The target was a YbaB/EbfC family nucleoid-associated protein from Micromonosporaceae.

Target sequence: MTGPKFDFEDIVKTALSYRDQMAAARSELERALITGRSEDGTVTVLCNGMGRVSAVKVDPRVFDERDRDKLQQAILEAIRAAGTNAGNLVGQRMGEVEVSLS

Starting nanobody, numbered sequentially along the chain: QVQLQESGGGLVQAGSSLRLACAATGSILSVNDVGWYRQAPGKQRGMVAIIYGVGSANYADSVKGRFTISRDNAKNTVYLQMNSLKPEDTATYYCHAERWGLEENVLESDDYWGQGTQVTVSS

All structures and outcomes described here were computed, and none was measured in an experiment.

The first candidate, S56T in the binder's CDR2, underperformed the starting sequence in silico. Serine had hydrogen-bonded to N85 on a target helix, whereas threonine rested against target N88 and L89. That packing apparently did not repay the lost bond and the loss of CDR3 contacts with target A55 and S54.

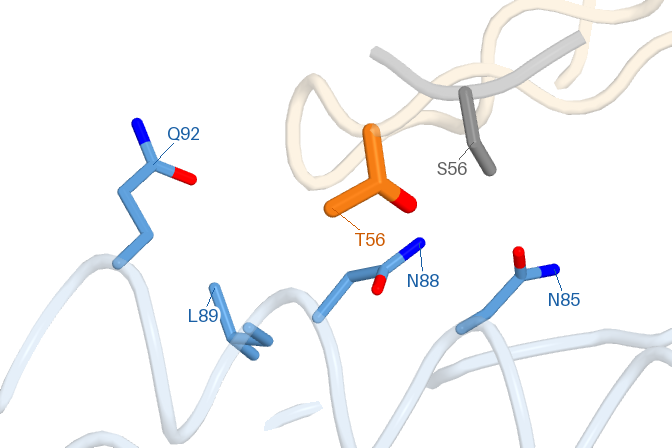
S56T beside target N85, N88 and L89, with the old side chain gray, the new one orange and target residues blue. Only one of the repeated predictions is pictured each time, with dashes for its possible hydrogen bonds; the discussion ignores those that don't recur across predictions.

With Y52T, also in CDR2, the modelled interaction got weaker. Tyrosine had spanned a target strand and helix, touching T35, G36 and N85 and hydrogen-bonding to the R37 backbone. Threonine only grazed T35 and N85, probably being too short to bridge the site.

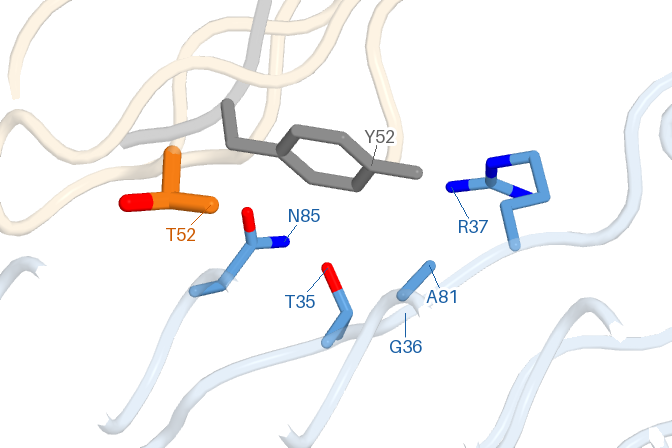
Y52T with target T35, G36, R37 and N85.

The CDR1 mutation D33L left the score essentially unchanged. Aspartate's hydrogen bond and packing with target T35 gave way to leucine lying against target R37. New contacts from binder N32 to target L33 and T35, and from binder V54 to target Q92, may have compensated.

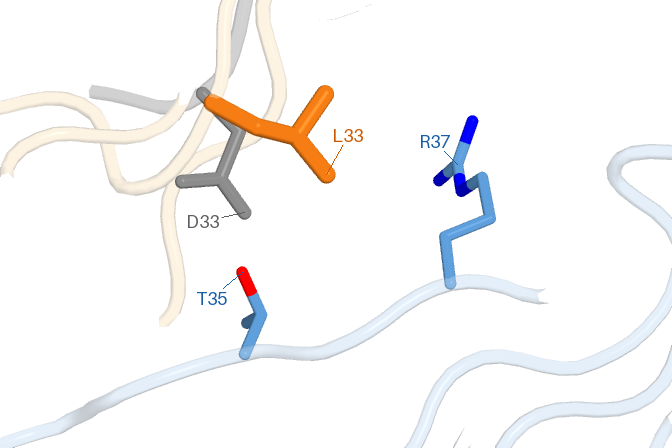
D33L with target T35 and R37.

Y52S was inferior by the score. The model could not place this binder reliably, so its contacts were unknown. Like threonine, serine kept a hydroxyl but lacked the ring and reach, suggesting that a hydroxyl alone was insufficient.

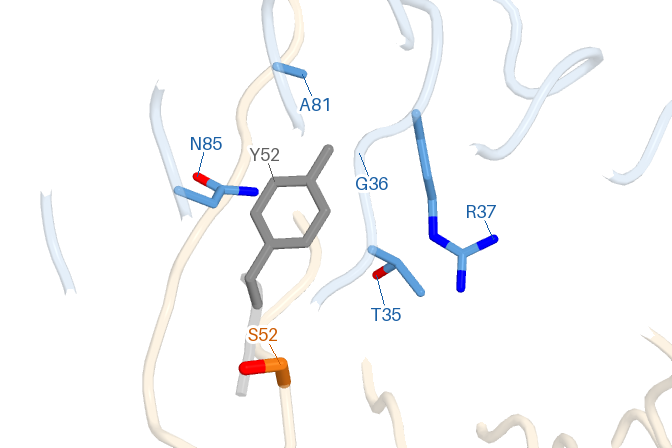
Y52S with target T35, G36, R37 and N85.

I50K, in CDR2, made the modelled interaction much weaker. Isoleucine had leaned on target R37, and the lysine variant had no dependable binding geometry. Placing a positive charge beside that arginine plausibly caused repulsion.

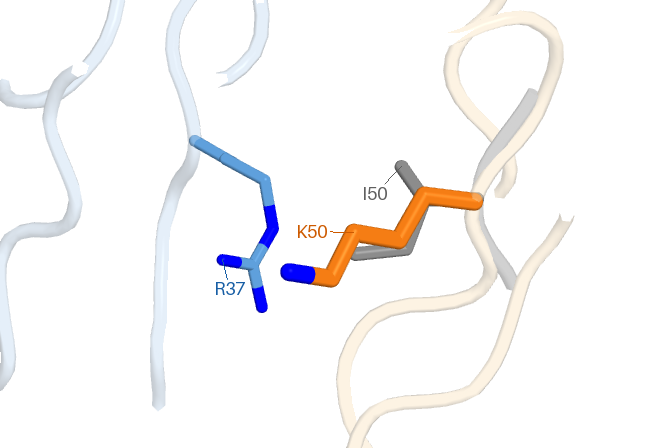
I50K laid onto the earlier design's pose, beside target R37.

Y52H underperformed by a wide margin in silico, and its placement was uncertain. Histidine is aromatic, but smaller and more polar than tyrosine, and presumably could not both cover target T35 and G36 and reach the R37 backbone. Why it fell so far was unclear.

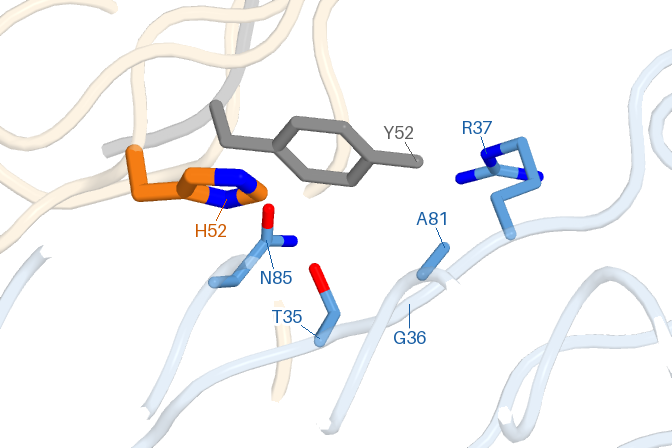
Y52H with target T35, G36, R37 and N85.

N58Q, in CDR2, was superior by the score. Asparagine had made no lasting contact, while glutamine hydrogen-bonded to the backbone of target R37. One extra methylene seemingly brought the amide within reach of the strand. This candidate became the parent sequence.

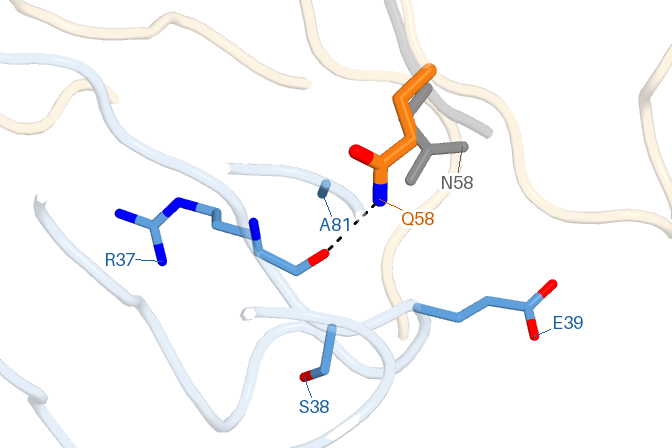
N58Q with target R37, S38 and E39.

Q58K left the modelled interaction far weaker than that of the new parent sequence. Lysine kept the bond to the target R37 backbone, but binder R45 lost its backbone hydrogen bond to target R61, and binder V54 lost contact with target N85. A positive charge near R37 may have outweighed the retained bond.

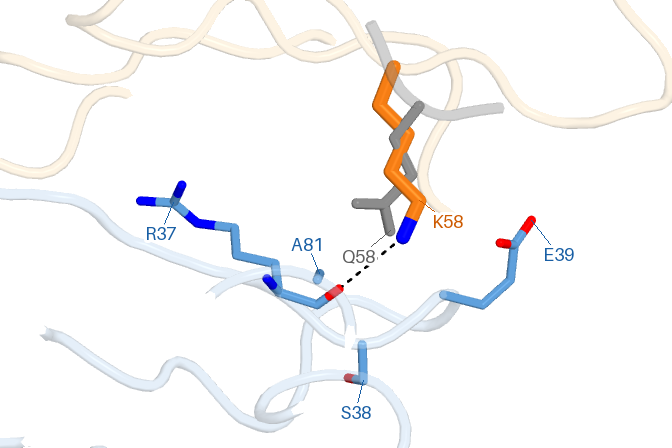
Q58K with target R37, S38 and E39.

The CDR1 candidate N32Y underperformed in silico. Asparagine had hydrogen-bonded to the backbone of target L33 and touched target T35, whereas tyrosine found no stable partner. Binder S109 also lost its bond to target K57. A compact amide seemed to suit this spot better than a large ring.

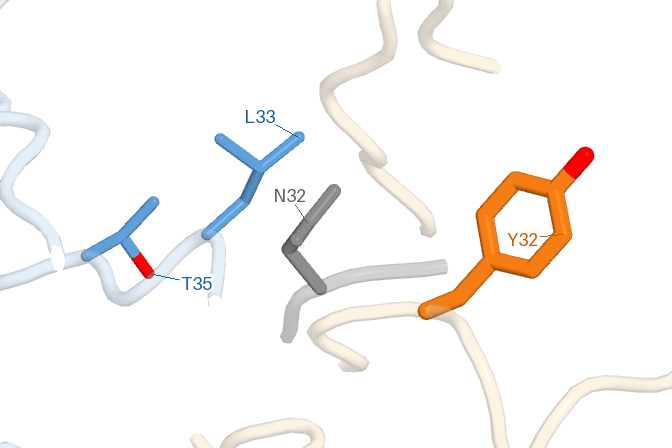
N32Y with target L33 and T35.

D33R was greatly inferior by the score, with no trustworthy placement on the target. In the parent sequence, aspartate hydrogen-bonded to target T35 and formed a salt bridge with target R37. Since neutral leucine had been tolerated, the likely problem was arginine's charge or length, more than the loss of the acid.

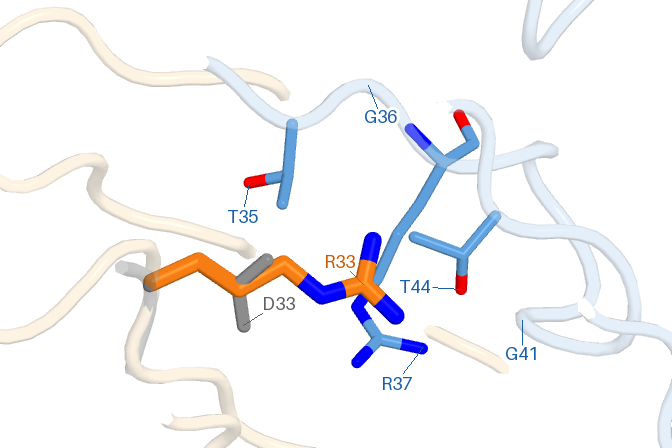
D33R laid onto the earlier design's pose, near target T35 and R37.

G101W, in CDR3, performed about as well as the parent sequence in silico. Glycine had just brushed target L33, and tryptophan made no persistent contact. Elsewhere, binder W100 gained target L33 and binder V54 moved from target N85 to I34, while hydrogen bonds to target R61 and N85 disappeared. These changes may have cancelled out.

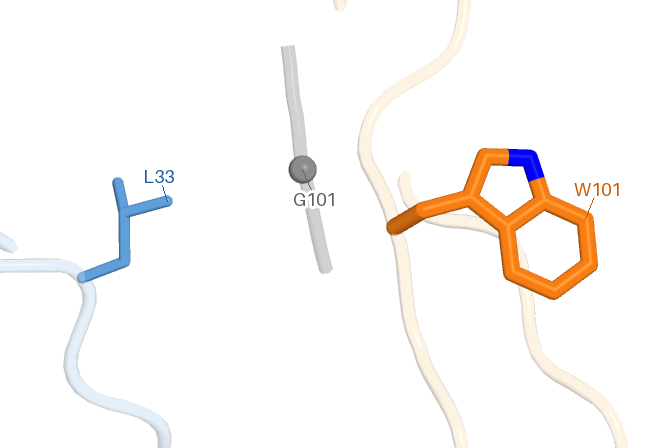
G101W beside target L33.

With D33I, the modelled interaction stayed about as strong. Isoleucine sat against target T35, giving up aspartate's hydrogen bond and its salt bridge to target R37, and binder Q44 lost a bond to target E65. As with leucine, nonpolar contact appeared to be an adequate substitute.

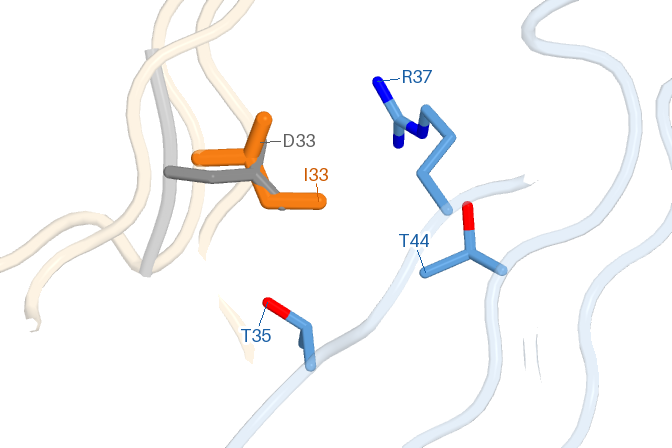
D33I with target T35 and R37.

Q58Y was inferior by the score. Glutamine's bond to the target R37 backbone vanished, and tyrosine merely skimmed A81, T84 and N85 on the target helix. Taken with asparagine and lysine, this suggested that the position preferred a neutral, flexible side chain able to reach the strand.

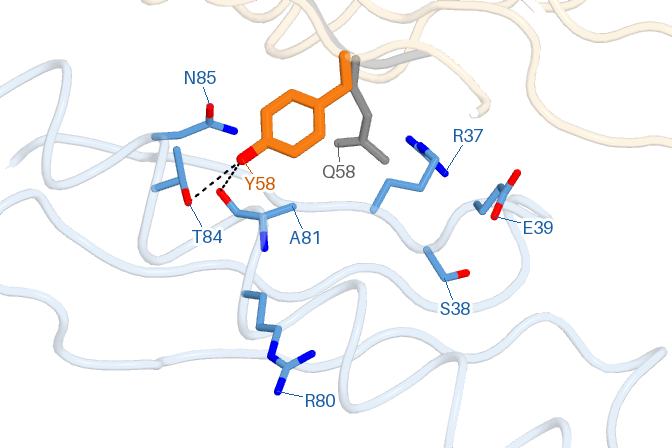
Q58Y with target R37, A81, T84 and N85.

For V54Y in CDR2, the modelled interaction got weaker. Valine had nestled against target N85 and L89, with its backbone hydrogen-bonded to target Q92. Tyrosine touched target I34 and N85 and bonded to the latter, but abandoned L89 and Q92, and binder R45 lost its bond to target R61. The ring was perhaps too large for valine's place on the helix.

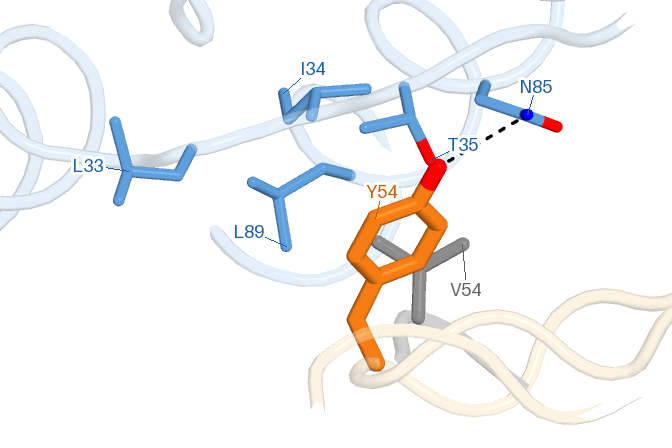
V54Y with target I34, N85 and L89.

W100P, in CDR3, underperformed in silico. Tryptophan had covered L46, A55 and K57 on the target's strands, while proline reached only T35. Binder L107 picked up target K57, but the binder's R45 and V54 lost their contacts with target R61 and N85, respectively. Proline probably offered too little surface and may also have constrained the loop.

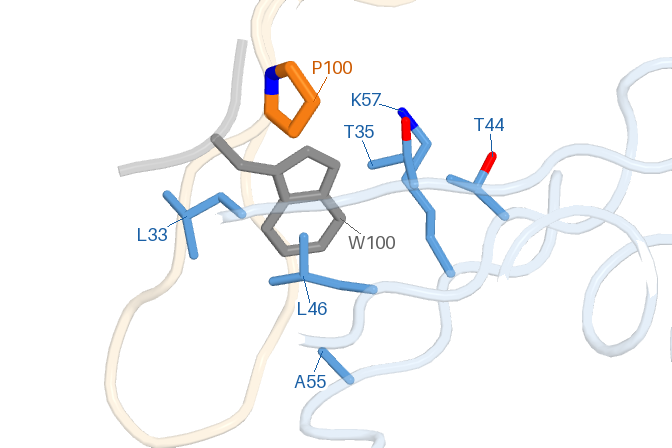
W100P with target T35, L46, A55 and K57.

L107Y, also in CDR3, outperformed the parent sequence in silico. Tyrosine kept leucine's contacts with target L46 and S54 and extended to target L33. The broader coverage of this largely nonpolar patch likely explained the gain, despite the loss of binder Q44's bond to target E65. The mutation was retained.

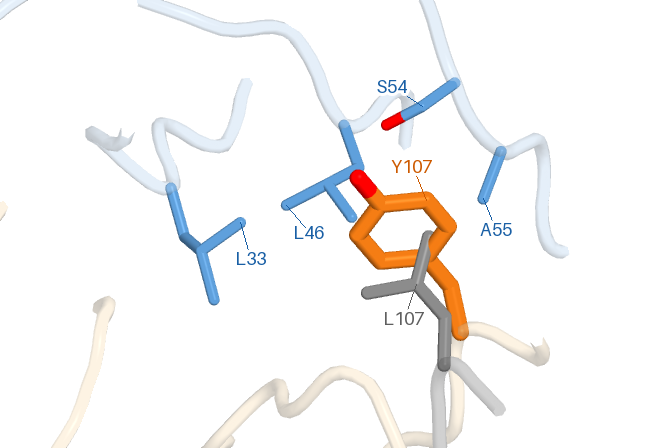
L107Y with target L33, L46 and S54.

The best design overall was therefore N58Q/L107Y. It was far superior to the starting nanobody by the score, although its predicted interface was only moderately confident.

Final sequence: QVQLQESGGGLVQAGSSLRLACAATGSILSVNDVGWYRQAPGKQRGMVAIIYGVGSAQYADSVKGRFTISRDNAKNTVYLQMNSLKPEDTATYYCHAERWGLEENVYESDDYWGQGTQVTVSS

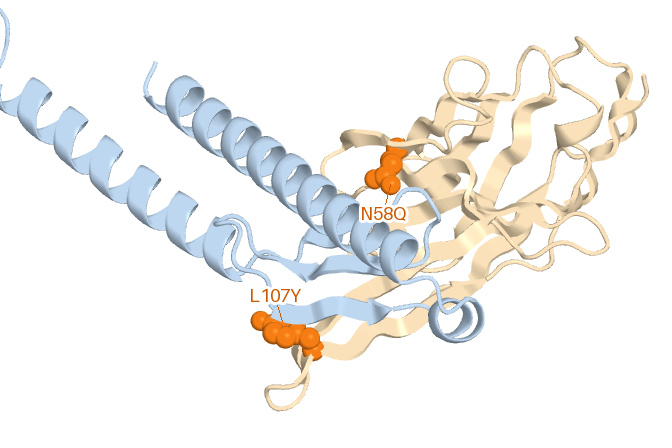
The whole final complex, with the target pale blue, the binder pale orange and the side chains that differ from the start as orange spheres.

The predictions favored a binder that engaged the target's T35 to R37 strand with both packing and backbone hydrogen bonds. That meant tyrosine at binder position 52, nonpolar isoleucine at 50, glutamine at 58 and asparagine at 32, while position 33 accepted aspartate, leucine or isoleucine. Against the target helix bearing N85, compact V54 and hydrogen-bonding S56 were preferred to their larger replacements. Over the patch around target L46, the predictions favored large aromatics, the binder's W100 and Y107. Binder E98 formed salt bridges with target R37 and K57, and binder D111 with K57, though neither acid was varied.

Above all, the predictions argued against positive charge near target R37, at binder positions 33, 50 and 58. They also disfavored shrinking the binder's Y52 or W100, and putting tyrosine at 32, 54 or 58. Added bulk helped when it extended existing contacts without displacing them.